# Mutating a minibinder against a Shewanella histidine kinase

The target is a histidine kinase from Shewanella, possibly a single domain of it.

Target sequence: MPKIIFNSGELNQVLINILVNAIQACEYMTNHTSKIGVDLTQVNDEILLNVTDNGCGMSEEVQQRIFDAFYTTKPVGTGTGIGMSIVLQILEQHDAKIVVKSELNKGTSIQIYFPISTSM

Starting binder: SSEFSEDDVKNLKLKFDDVEIHLRIKKDGSASLEIVLKNKDKKGRKKNFKALMKRLQRIMEAFIEAFEEKNIKNISFEIRFNEEEEEKLKKQ

All structures and binding outcomes here are computed predictions, and none has been measured in an assay.

## The helix face and the strand pairing

Round 1 tries S30F/L56M, which is predicted to bind far more loosely than the template (the best design so far, here the starting one). The binder's Leu56 packs against target Ile16 and Leu19, while its Ser30 only grazes Leu40 and Thr41. The variant has no reliable pose. A bulky ring may crowd the strand, or flexible methionine may fit less well than leucine, but the two cannot be separated.

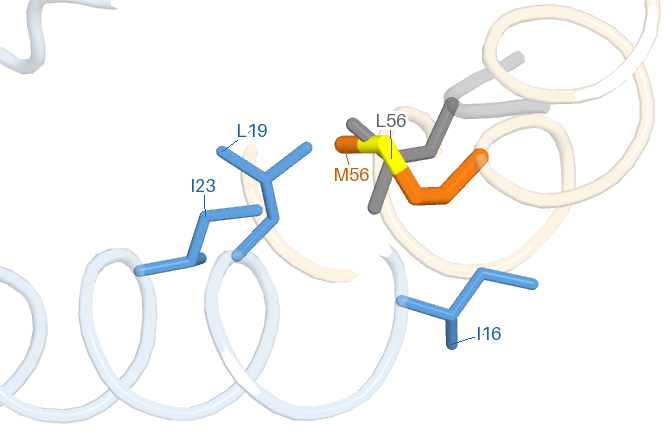
L56M beside target Ile16, Leu19 and Ile23, with the old side chain gray, the new one orange and target residues blue. In every panel, a dashed line is a polar contact in that particular model; the discussion ignores those that don't recur across predictions.

Round 2 sets F63V/S76R against the template, and its modelled binding is far inferior. Binder Phe63 lies across target Val38, Asp39 and Leu40, whereas Ser76 just brushes Ile4 and Ile5. The variant cannot be placed with confidence. Valine plausibly leaves a hole where the ring sat, though the new arginine could also contribute.

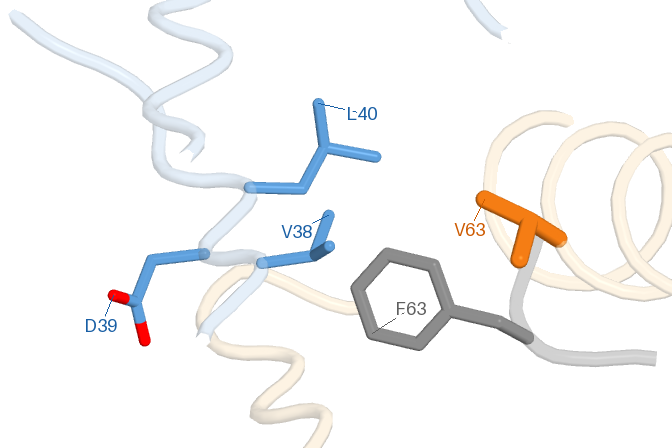
F63V with target Val38, Asp39 and Leu40.

Round 3 is L33A alone: a much worse binder by prediction. Binder Leu33 makes a backbone hydrogen bond with target Val38 and also packs against it. Alanine could still make that bond, yet no dependable pose emerges. I infer that the side chain matters, for covering Val38, supporting the binder's own fold, or both.

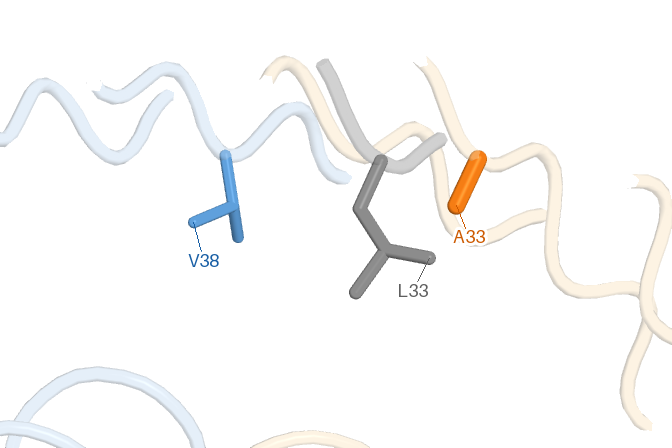
L33A with target Val38.

In round 4, with L33A/Q57R, predicted recognition of the target is far poorer. The template's Leu33 and Gln57 touch target Val38 and Ile16 respectively, and the variant's placement is again uncertain. Since L33A does this by itself, we learn only that Arg57 does not rescue it.

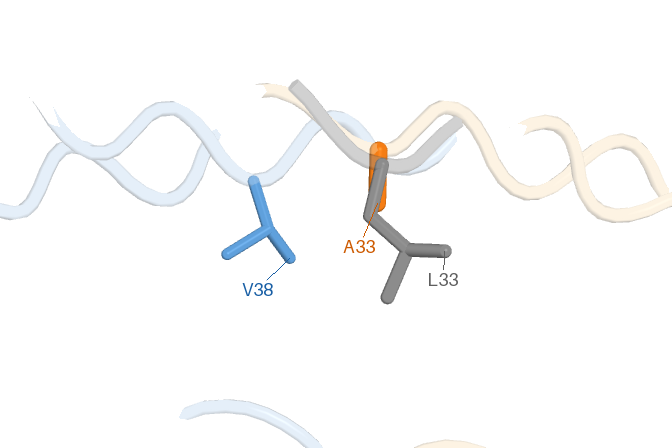
L33A, from the L33A/Q57R variant, with target Val38.

## The ends of the strand and helix

Round 5 brings N39Y, expected to bind about as well as the template. The binder's Asn39 hydrogen-bonds to the backbone of target His32, while tyrosine rests against Thr30 and Asn31. Binder Gln57 also loses its contact with Ile16. Packing seems able to replace the hydrogen bond at this loop, but without a gain, so Asn39 stays.

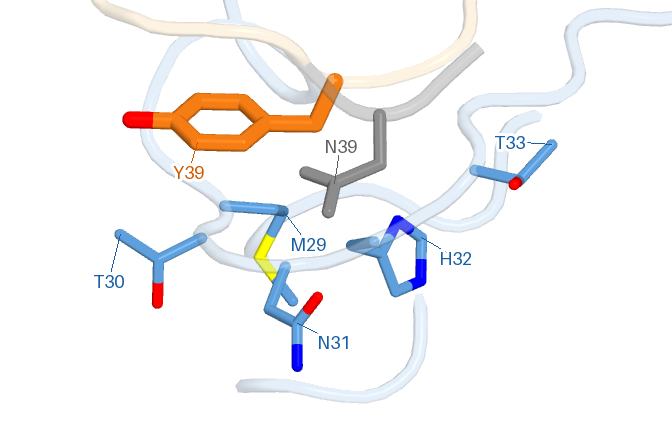
N39Y beside the target loop from Met29 to Thr33.

Round 6 compares F63D/F67H with the template, and its computed binding is inferior. The binder's two phenylalanines cover the target strand from Val38 to Thr41, and neither replacement keeps a steady contact. The pose shifts, with binder Arg45 losing its hydrogen bond to Glu27 and Met60 leaving Leu19. Polar side chains probably suit this greasy patch poorly. As in round 2, removing the Phe63 ring accompanies a loss, though never as a lone mutation.

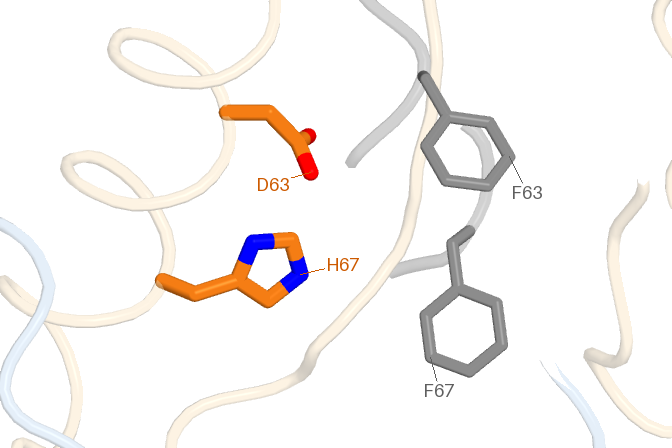
F63D and F67H, with the old binder laid onto the new pose and no target residue near enough to draw.

Round 7 is L37V/N71A: a better binder in the prediction, and the new template. Binder Val37 keeps the backbone pairing with target Ser34 but gives up leucine's packing there. Position 71 has no steady target contact before or after. Elsewhere, binder Phe49 gains contact with Cys26, Met60 with Ile16, and Glu68 with Ser8. Valine favors strands and its smaller size may let the helix settle, but either mutation could be responsible.

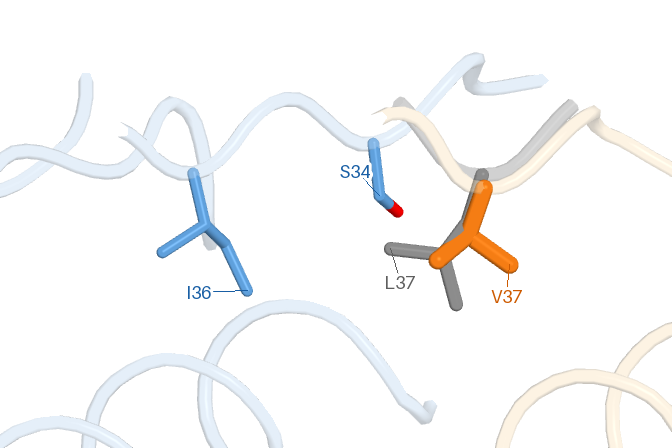
L37V with target Ser34 and Ile36.

## Along the target helix

In round 8, with F49R/K70L, modelled recognition is poorer. Binder Phe49 packs against target Ile23, Cys26 and Glu27. Arginine keeps Ile23 and forms a salt bridge with Glu27, but loses Cys26. Leu70 reaches target Leu40, where lysine had no steady contact, and binder Phe67 picks up Leu11 and Phe114. Meanwhile, binder Asn39 lets go of His32 and Met53 of Ile23. My reading is that the new contacts do not repay the loosening around the lost ring, although neither mutation is isolated.

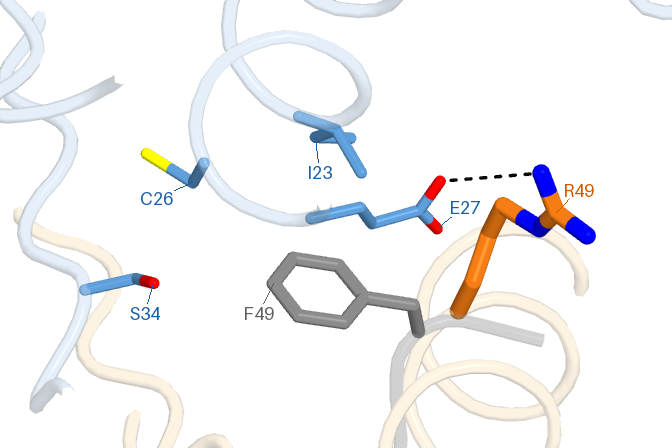
F49R with target Ile23, Cys26, Glu27 and Ser34.

Round 9 tests L52N, predicted to bind far more loosely. Binder Leu52 packs against target Ile23, and with asparagine there is no trustworthy pose. The two side chains are similar in size, so the likely trouble is a polar amide in a hydrophobic spot, perhaps compounded by asparagine's low helix propensity.

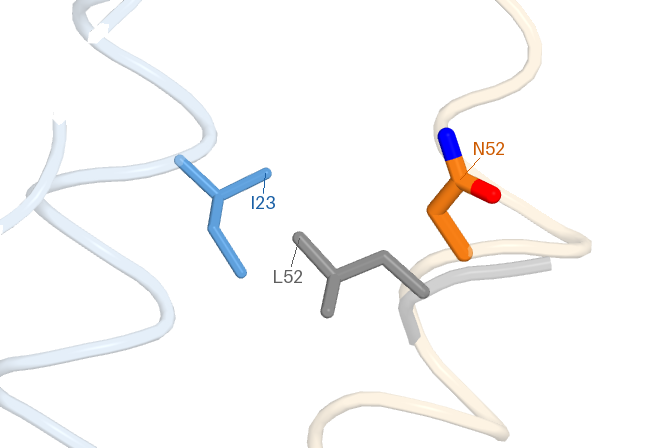
L52N with target Ile23.

Round 10 puts M60I against the template, and its predicted binding is superior, so it is carried forward. Binder Ile60 keeps methionine's contacts with target Leu15, Ile16 and Leu19 and adds Asn12. Binder Gln57 now hydrogen-bonds to Asn12, and Asn39 gains a backbone hydrogen bond to Thr33, while Phe67 loses Ile47 and Glu68 loses Ser8. This single mutation earns the credit, possibly because a stiffer, branched side chain seats more snugly against the target helix.

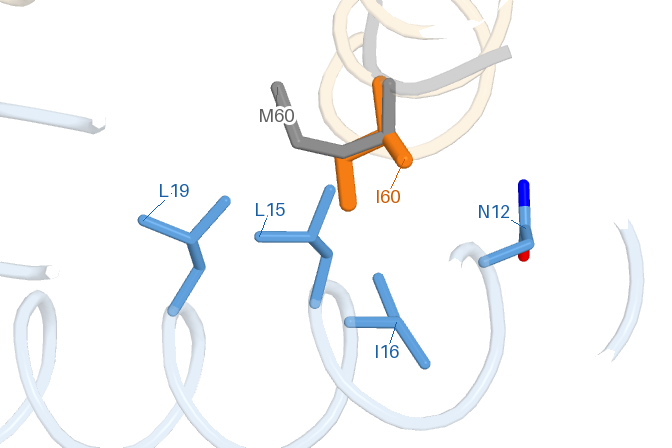
M60I with target Asn12, Leu15, Ile16 and Leu19.

Round 11 is V37R/F49N: a much worse binder by computation. Binder Arg37 retains valine's backbone pairing with target Ser34 and adds a salt bridge to Glu27. Asn49 hydrogen-bonds to Glu27 too, in place of phenylalanine's packing on Ile23, Cys26 and Glu27. The pose shifts, binder Asn39 rearranges its hydrogen bonds, Ile72 meets Ile4, and Gln57 parts from Asn12. As in round 8, polar contacts to Glu27 seem a poor trade for the ring, though Arg37 may share the blame.

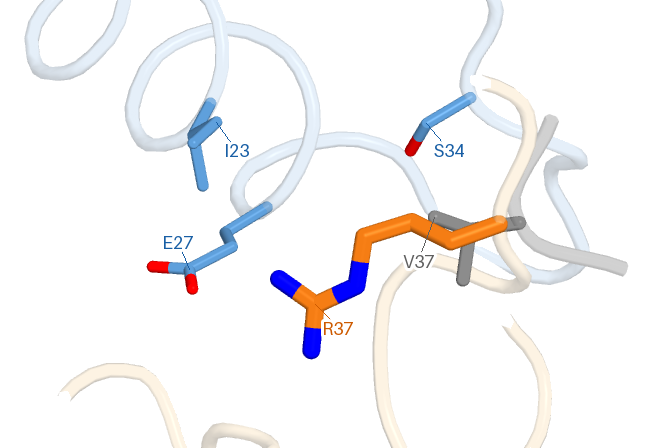
V37R with target Ile23, Glu27 and Ser34.

## The interface margins

In round 12, with I75V/F77Y, predicted recognition is essentially intact. In the template, binder Ile75 touches target Gln42 and Phe77 touches Ile4. Neither replacement holds a steady contact, which suggests that this loop contributes little. The template stays.

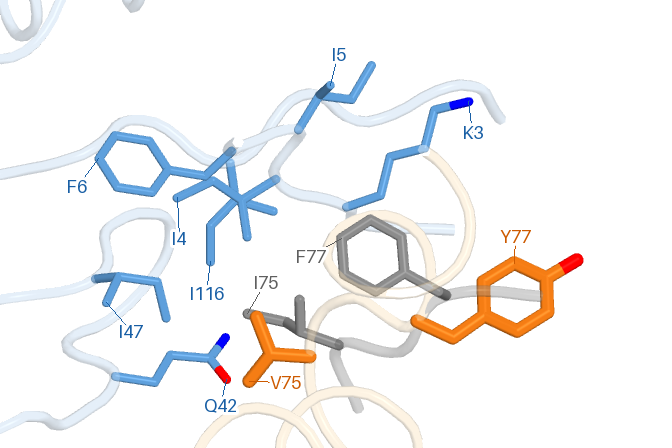
I75V and F77Y near target residues including Ile4, Gln42, Ile47 and Ile116.

Round 13 tries E34G, expected to bind much like the template. Binder position 34 only skims target Ile36 as either glutamate or glycine, and Glu68 gains a hydrogen bond to Ser8. Unlike neighboring Leu33, this side chain looks dispensable, but the mutation brings no advantage and is not kept.

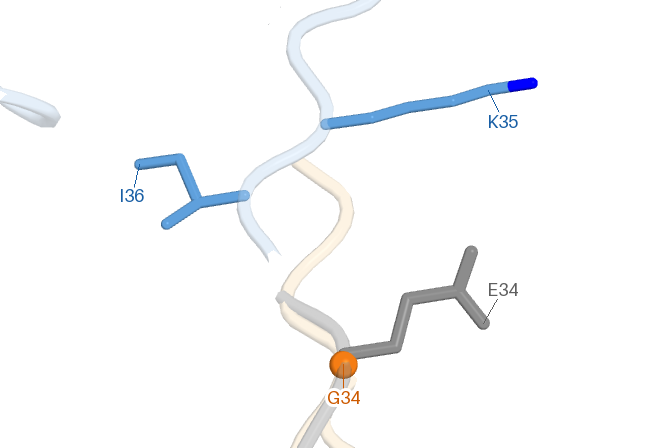
E34G with target Lys35 and Ile36.

Round 14 sets R45K/F49R against the template, and its modelled binding is far inferior. Binder Arg45 hydrogen-bonds to the backbones of target Cys26, Met29 and His32 and to Ser34, and packs against Met29. Phe49 sits nearby on Ile23, Cys26 and Glu27. The variant has no credible pose. Lysine keeps the charge but lacks arginine's spread of hydrogen-bond donors, which may explain why this fares worse than round 8. The template and partner mutation both differ, however, so that is tentative.

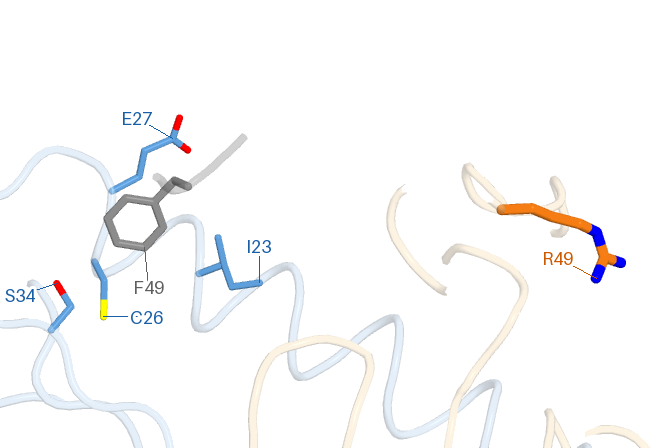
F49R with target Ile23, Cys26, Glu27 and Ser34, the variant laid onto the earlier design's pose.

Round 15 is E34I/E61A: a much worse predicted binder. Binder Glu34 and Glu61 make only glancing contact with target Ile36 and Asn12 respectively, yet the variant cannot be placed reliably. The contacts do not explain this, particularly as glycine is tolerated at position 34.

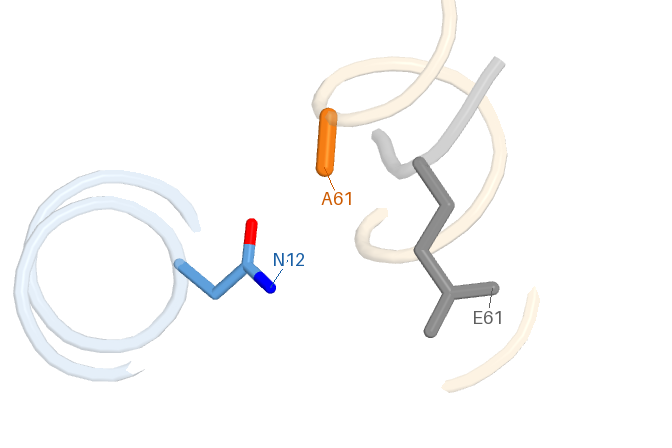
E61A with target Asn12.

In round 16, with A31F/V36H, computed recognition is poorer. Binder Phe31 keeps alanine's backbone pairing with target Leu40, and His36 packs on Lys35, which valine only grazed. Binder Ser32 gains a hydrogen bond to Asp39 and Phe67 reaches Leu11, but Asn39 loses its hydrogen bonds to His32 and Thr33. The larger side chains may nudge the strand out of its best position, though I cannot say which is responsible.

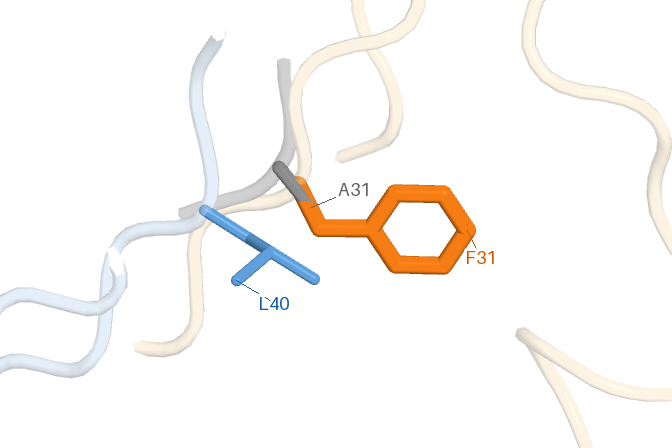
A31F with target Leu40.

## What the predictions favor

The best design is the round 10 template, carrying L37V/M60I/N71A. It has a confidently modelled interface and is predicted to bind far better than the starting design.

Final binder: SSEFSEDDVKNLKLKFDDVEIHLRIKKDGSASLEIVVKNKDKKGRKKNFKALMKRLQRIIEAFIEAFEEKAIKNISFEIRFNEEEEEKLKKQ

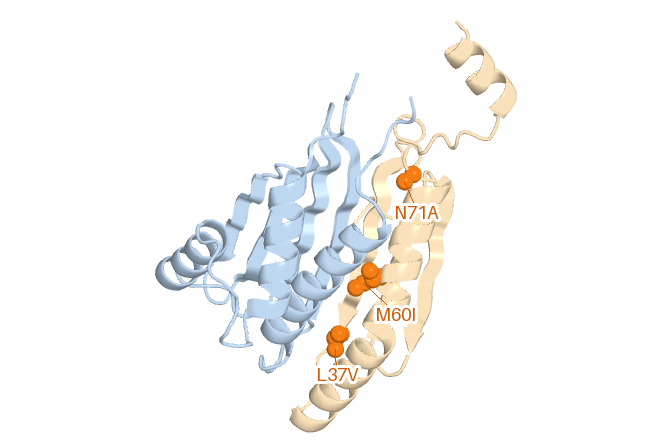
The whole final complex, with the target pale blue, the binder pale orange and side chains that differ from the start as orange spheres.

The predictions favor a binder that pairs a strand with the target's sheet and lays a hydrophobic helix beside it. Binder Ala31, Leu33, Ile35 and Val37 pair through their backbones with target Leu40, Val38, Ile36 and Ser34. Position 33 needs more hydrophobic bulk than alanine offers, and compact valine suits position 37.

On the binder helix, Phe49, Leu52, Met53, Leu56 and Ile60 cover the target from Asn12 to Glu27, with Ile64 continuing toward Ser8 and Leu11. Leu52 and Ile60 have direct support from single mutations. Paired mutations suggest keeping aromatic rings at 49, 63 and 67, the latter two over target Leu40, and arginine at 45 for the loop around Met29. Binder positions 39, 75 and 77 look more forgiving.

Avoid shrinking the central hydrophobic side chains, making them polar, or trading their packing for a salt bridge to target Glu27. Be wary of adding bulk along the strand, too, since extra contacts often accompany weaker predicted binding here.